User: What chemical problem does this site pose for a nanobody?

Advisor: The target, a cysteine hydrolase family protein from Enterocloster clostridioformis, offers a patch of loops, strands and helix that mixes greasy side chains with charges and exposed backbone. A binder has to cover the nonpolar parts while replacing the water it strips from the polar ones. All structures and binding outcomes here come from computation rather than experiment.

User: The target sequence is: MNTALVIIDIQNDYFPQGKCELFQSEQALKVTKRLLEHFRERKLPIFYVQHISSEGAAFFLPNTKGVQLHKEIEPLSSEYIIVKHTPNSFHETTLQEKLTSLSIKNLVMCGMMTHMCVDTTGRSRKSSLRRQVV

The starting nanobody is: QVQLVESGGGLVQAGGSLRLSCAASGFTLSNAIIHWYRQAPGKEREWVAAILGADDTTHYADSVKGRFTISRDNAKNTVYLQMNSLKPEDTAVYYCNVIVRVSPTTQDEYWGQGTQVTVSA

Numbering is sequential along each chain. Binder I99, in CDR3, rests against target Y80. Is I to A at position 99 a gain, a loss or neutral for binding?

Advisor: A large predicted loss. The variant cannot be placed on the target with confidence, so its contacts are unknown. Alanine is probably too short to cover the tyrosine ring.

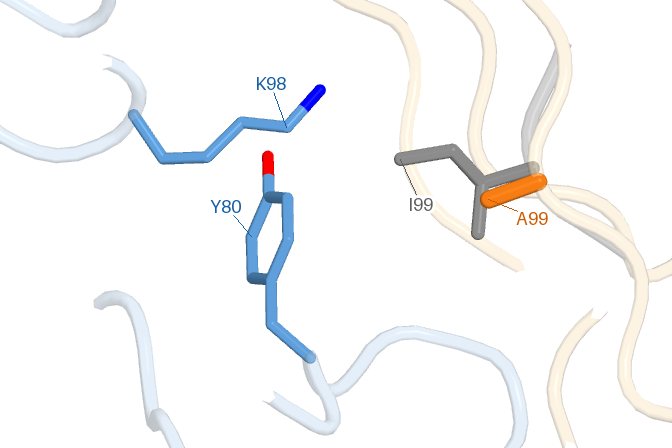
I to A at position 99 near target Y80 and K98, with the old side chain gray, the new one orange and target residues blue. Throughout, dashed lines are the polar contacts of just the one model drawn; the text follows the consensus of the predictions, so the two can differ.

User: Binder T28, in CDR1, has no stable contact with the target. Does T to S at position 28 weaken the interaction?

Advisor: No, the predicted interaction is essentially unaffected. Serine makes no lasting contact either, though binder Q107 stops packing against target Y80. The starting design remains the running best.

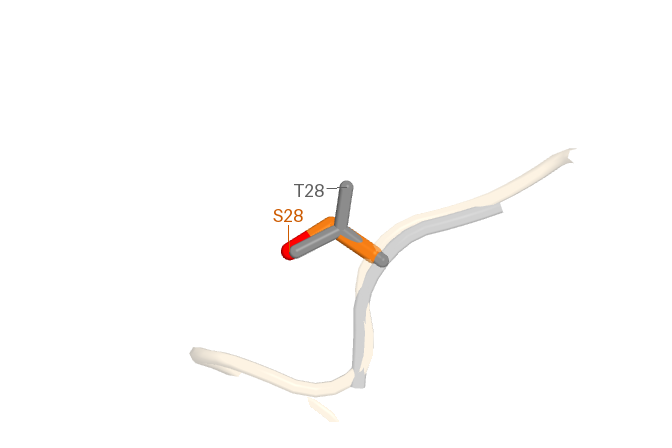
T to S at position 28, with no target residue close enough to draw.

User: Binder R101, in CDR3, lies against target P75 and hydrogen-bonds to its backbone. With R to I at position 101, does the binder hold on differently?

Advisor: Yes, it is predicted to lose some hold. Isoleucine leans on target S77 instead. Its side chain cannot donate a hydrogen bond, which likely leaves the loop backbone without a partner.

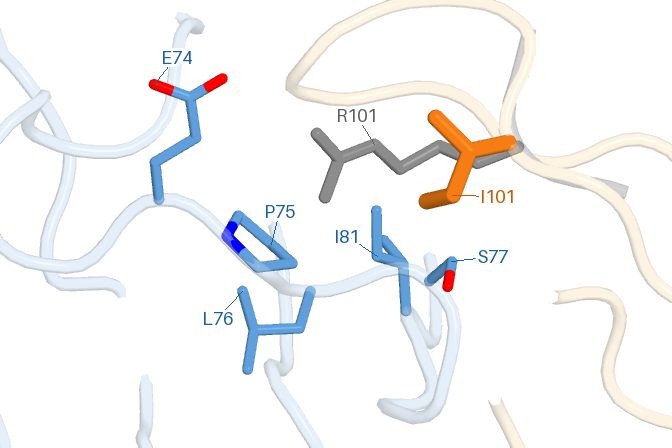
R to I at position 101, near target P75, L76 and S77.

User: Binder I34, in CDR1, has no regular target contact. How would you label I to V at position 34?

Advisor: A predicted gain, and the new running best. Valine has no regular contact either, so contacts don't explain it. Removing a carbon might subtly reposition binder I33 and H35, which both meet target Y80.

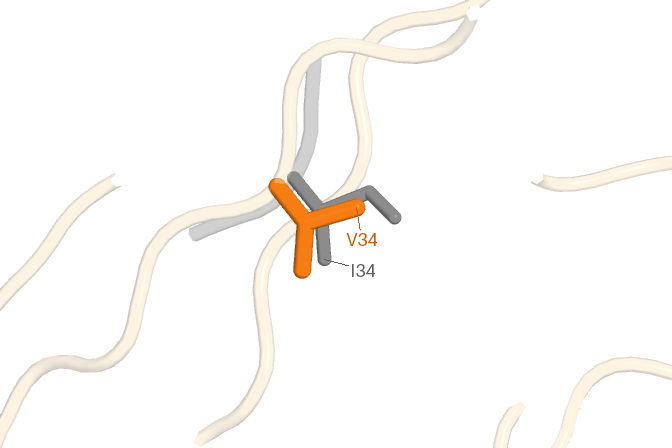
I to V at position 34, with no target residue within drawing range.

User: Keeping V34, return to binder I99 on target Y80. Does I to L at position 99 weaken the interaction?

Advisor: No, modelled binding is about the same, so isoleucine stays. Leucine also sits against the ring, suggesting that nonpolar bulk matters more than where the chain branches.

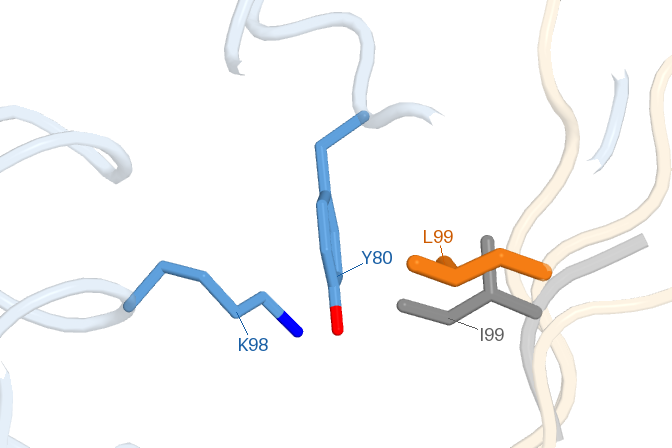
I to L at position 99, near target Y80 and K98.

User: In the running best, binder R101 touches target P75 and hydrogen-bonds to the backbone of P75 and L76. Does R to Y at position 101 change the hold?

Advisor: Yes, the predicted hold is far weaker. Tyrosine lies against target P75 and I81, and binder A54 gains a backbone hydrogen bond to target S77, but arginine's bonds disappear. As with isoleucine, packing seems a poor replacement for a flexible donor that reaches backbone carbonyls.

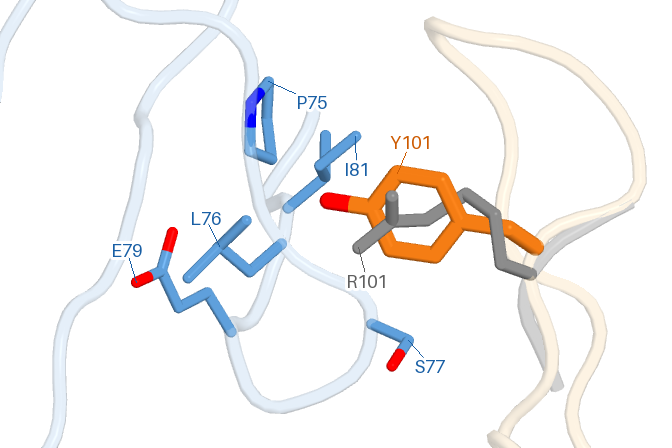
R to Y at position 101, near target P75, L76 and I81.

User: Binder T105, in CDR3, rests on target L69. Is T to N at position 105 a gain, a loss or neutral?

Advisor: A computed gain, and it joins V34 in the running best. Asparagine packs against target Q68 and L69 and hydrogen-bonds to target Q50 and the L69 backbone. Its amide reaches farther than threonine's hydroxyl, which plausibly outweighs the lost bond between binder Q107 and the target E79 backbone.

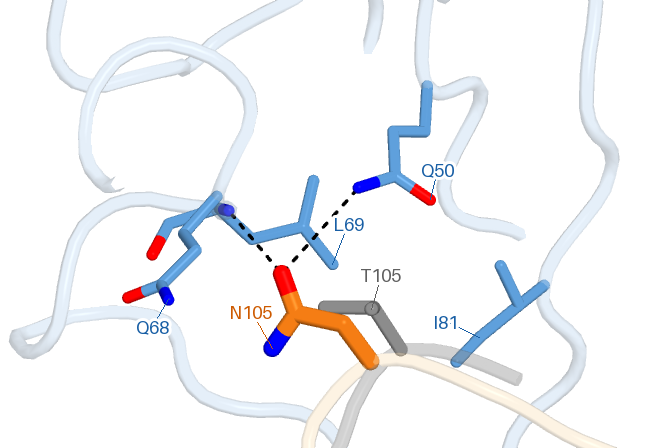
T to N at position 105, near target Q50, Q68 and L69.

User: Binder N31, in CDR1, uses its backbone to hydrogen-bond to target S77. Does N to D at position 31 weaken the interaction?

Advisor: No, predicted binding hardly moves, and asparagine stays. Aspartate adds some packing against that serine and keeps the bond, which needs no particular side chain.

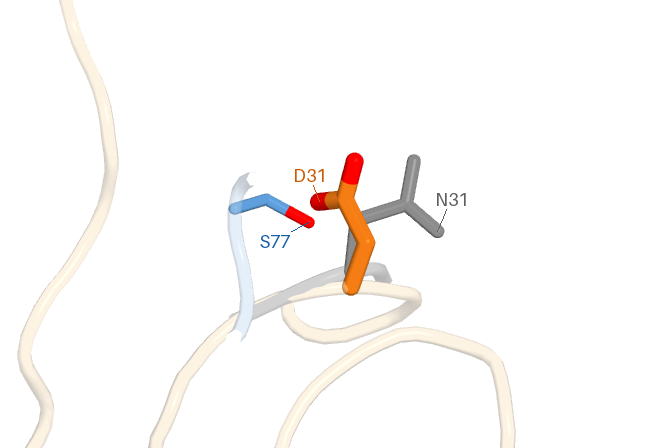
N to D at position 31, beside target S77.

User: Binder L52, in CDR2, only grazes target S78 and Y80. With L to M at position 52, does the binder hold on differently?

Advisor: Yes, its modelled hold is weaker. Methionine does pack against target Y80, so the contacts give no clear reason. Fixing a more flexible side chain in place may cost more than the contact returns.

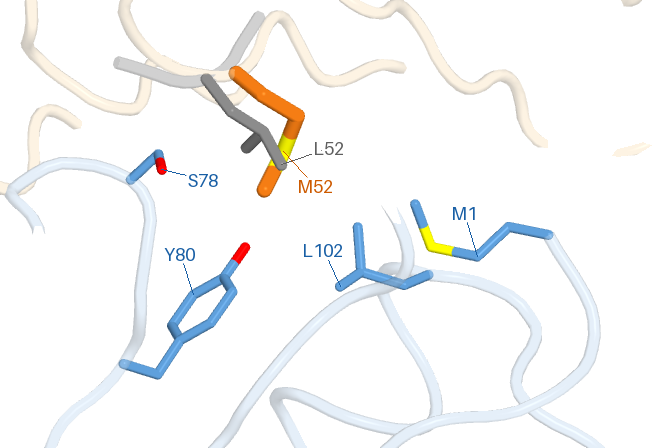
L to M at position 52, near target S78 and Y80.

User: Binder T57, also in CDR2, lies against target K43. What label does T to I at position 57 get?

Advisor: A predicted gain, carried forward with V34 and N105. Isoleucine stays against that lysine and probably suits its hydrocarbon stem better.

The surroundings shift too, so the cause is uncertain. Binder L52 settles on target S78, binder A54's backbone bonds to target S77 in place of binder N31's, and binder Q107 regains the target E79 backbone. Binder D55 loses its salt bridge to target K43.

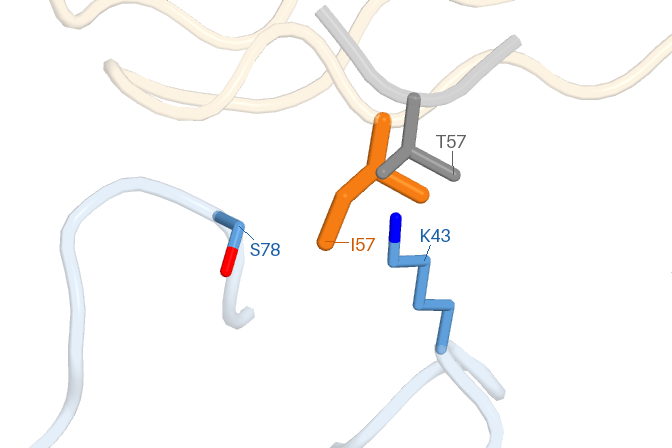
T to I at position 57, near target K43 and S78.

User: Binder T106, in CDR3, just brushes target I81. Does T to R at position 106 weaken the interaction?

Advisor: No, it is predicted to be much the same. Arginine only skims that residue too, so its charge presumably faces solvent. The running best stands.

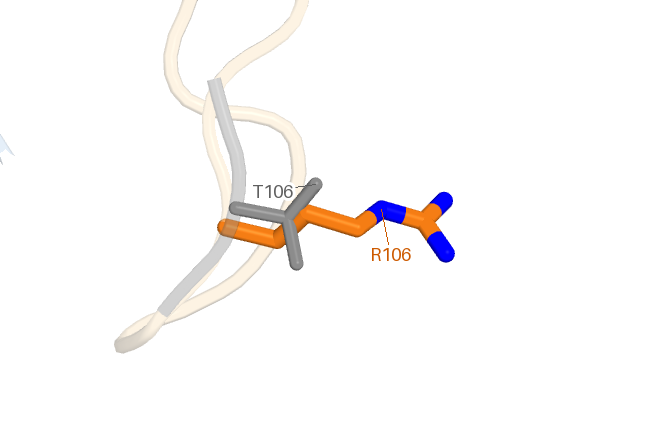
T to R at position 106, with no target residue near enough to show.

User: Binder D108, in CDR3, has no lasting target contact. Does D to T at position 108 alter the hold?

Advisor: Not really; the predicted hold is as before, and aspartate stays. Threonine finds no steady partner either, and binder I33 slips off target E79. The charge here appears unimportant.

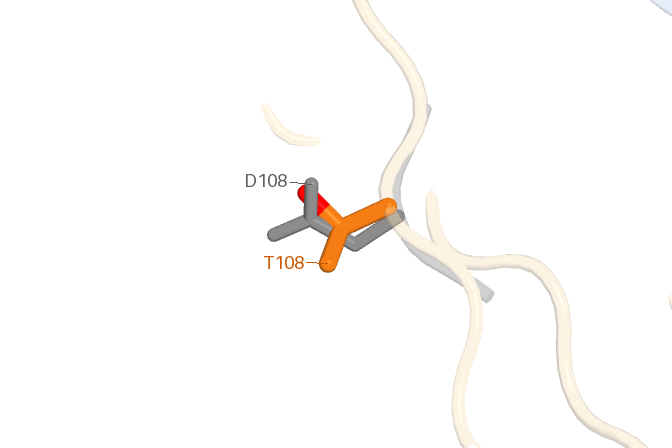
D to T at position 108, with no target residue close enough to appear.

User: Binder G53, in CDR2, lightly touches target S77 and S78. Is G to S at position 53 a gain, a loss or neutral?

Advisor: A large predicted loss. Serine hydrogen-bonds to the backbone of both residues and to the S77 side chain, and binder H35, Y37 and W47 gain contacts on the target helix. However, binder I33, W47 and L52 lose their packing on target E79, M1 and S78, respectively. Making room for a side chain may tilt the binder.

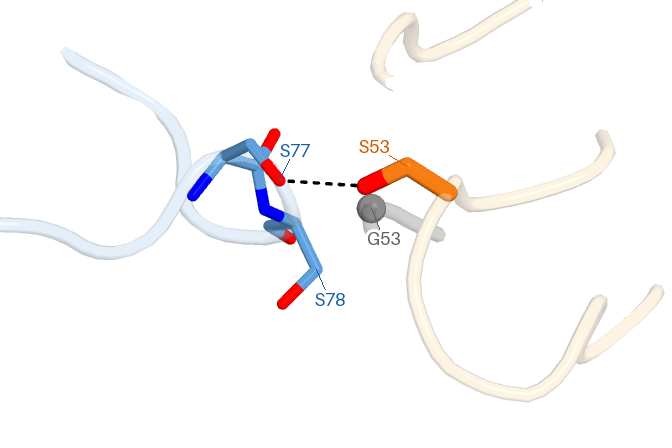
G to S at position 53, beside target S77 and S78.

User: Binder I99 still rests on target Y80. Does I to E at position 99 weaken the interaction?

Advisor: Yes, in the prediction it does. Glutamate leaves the ring and forms a salt bridge with target K98. Binder I33 also comes off target S78 and E79, and binder N105 loses the target L69 backbone bond. The charge pair apparently cannot replace the nonpolar cover that isoleucine or leucine provides.

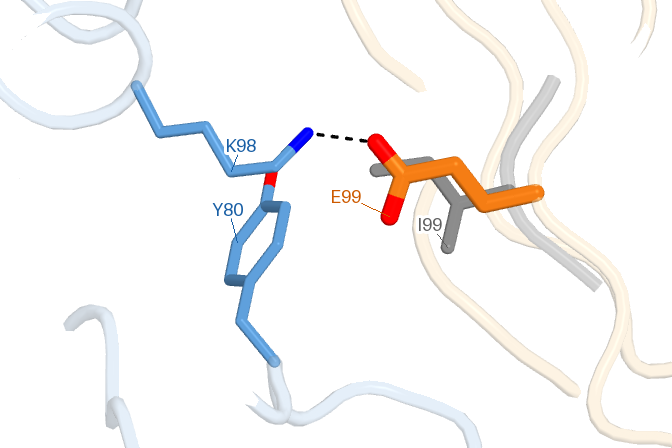
I to E at position 99, near target Y80 and K98.

User: Binder T28 still lacks a stable contact. On the current running best, does T to S at position 28 change the hold?

Advisor: Not appreciably, by prediction, so threonine stays. Serine again has no steady partner. Binder I33, W47 and H59 lose contacts with target E79, M1 and K43, respectively, so those may be individually dispensable or simply variable.

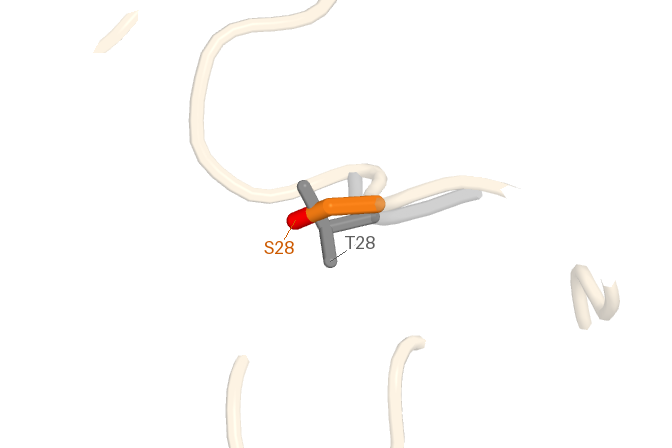
T to S at position 28, again with no target residue in drawing range.

User: Back to binder G53, grazing target S77 and S78. How would you label G to A at position 53?

Advisor: A large computed loss. Alanine presses against both serines, and the same packing by binder I33, W47 and L52 disappears as with serine. Other contacts form, including the salt bridge from binder D55 to target K43, without rescuing it. Even a methyl seems too much, or the loop may need a backbone shape that glycine adopts most easily.

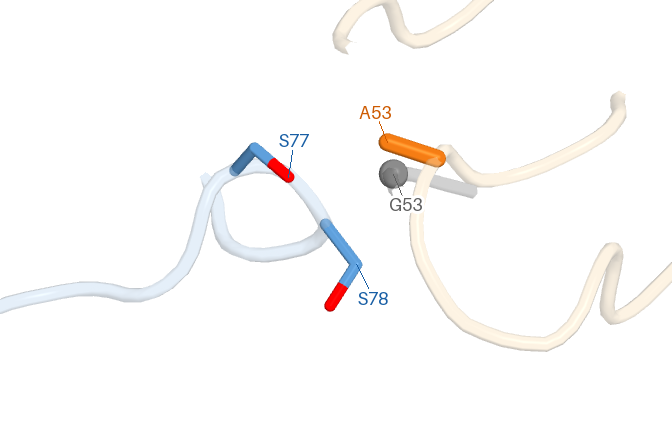
G to A at position 53, beside target S77 and S78.

User: Binder N31 now only brushes target S77. Does N to S at position 31 weaken the interaction?

Advisor: No, the modelled interaction is essentially unchanged, and asparagine stays. Serine makes the same glancing contact. Together with the aspartate variant, this suggests a tolerant edge position.

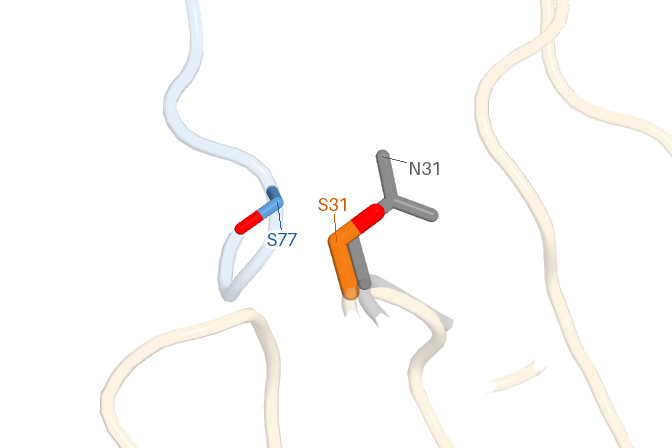
N to S at position 31, beside target S77.

User: Which design is best overall?

Advisor: The one combining I to V at position 34, T to I at position 57 and T to N at position 105. Its predicted binding is far better than the starting design's, with a confidently modelled interface.

Its sequence is: QVQLVESGGGLVQAGGSLRLSCAASGFTLSNAIVHWYRQAPGKEREWVAAILGADDITHYADSVKGRFTISRDNAKNTVYLQMNSLKPEDTAVYYCNVIVRVSPNTQDEYWGQGTQVTVSA

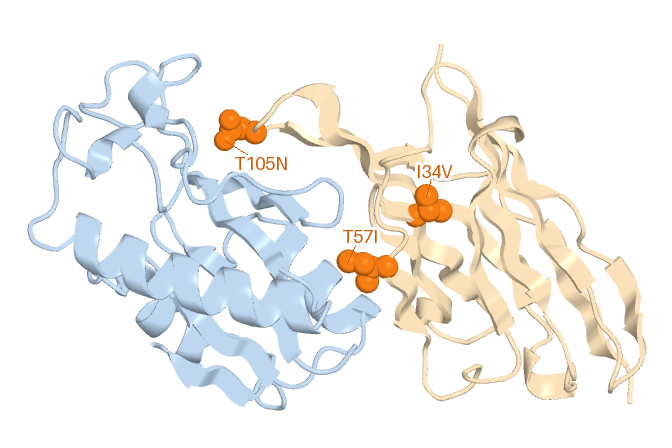
The final complex, with the target pale blue, the binder pale orange and the side chains that differ from the start as orange spheres.

User: What does this target want from a binder?

Advisor: The predictions favor nonpolar cover on target Y80, from isoleucine or leucine at binder position 99, surrounded by hydrogen bonds to the target's backbone. Binder R101 supplies these to target P75, L76 and E79, and binder N105 to target L69. Elsewhere in the binder, they favor isoleucine at 57 against target K43, valine at 34, leucine at 52 and glycine at 53.

Binder I33, H35 and Q107 also surround target Y80, binder Y37 and W47 meet the target helix at S101 and L102, and binder E109 pairs with target K98, though no substitution tests these. Binder positions 28, 31, 106 and 108 tolerate the changes tried.

In the binder, the predictions argue against shrinking position 99 or making it acidic, trading R101 for a hydrophobic or aromatic residue, putting methionine at 52, or adding even a small side chain at 53, whatever new contacts it offers.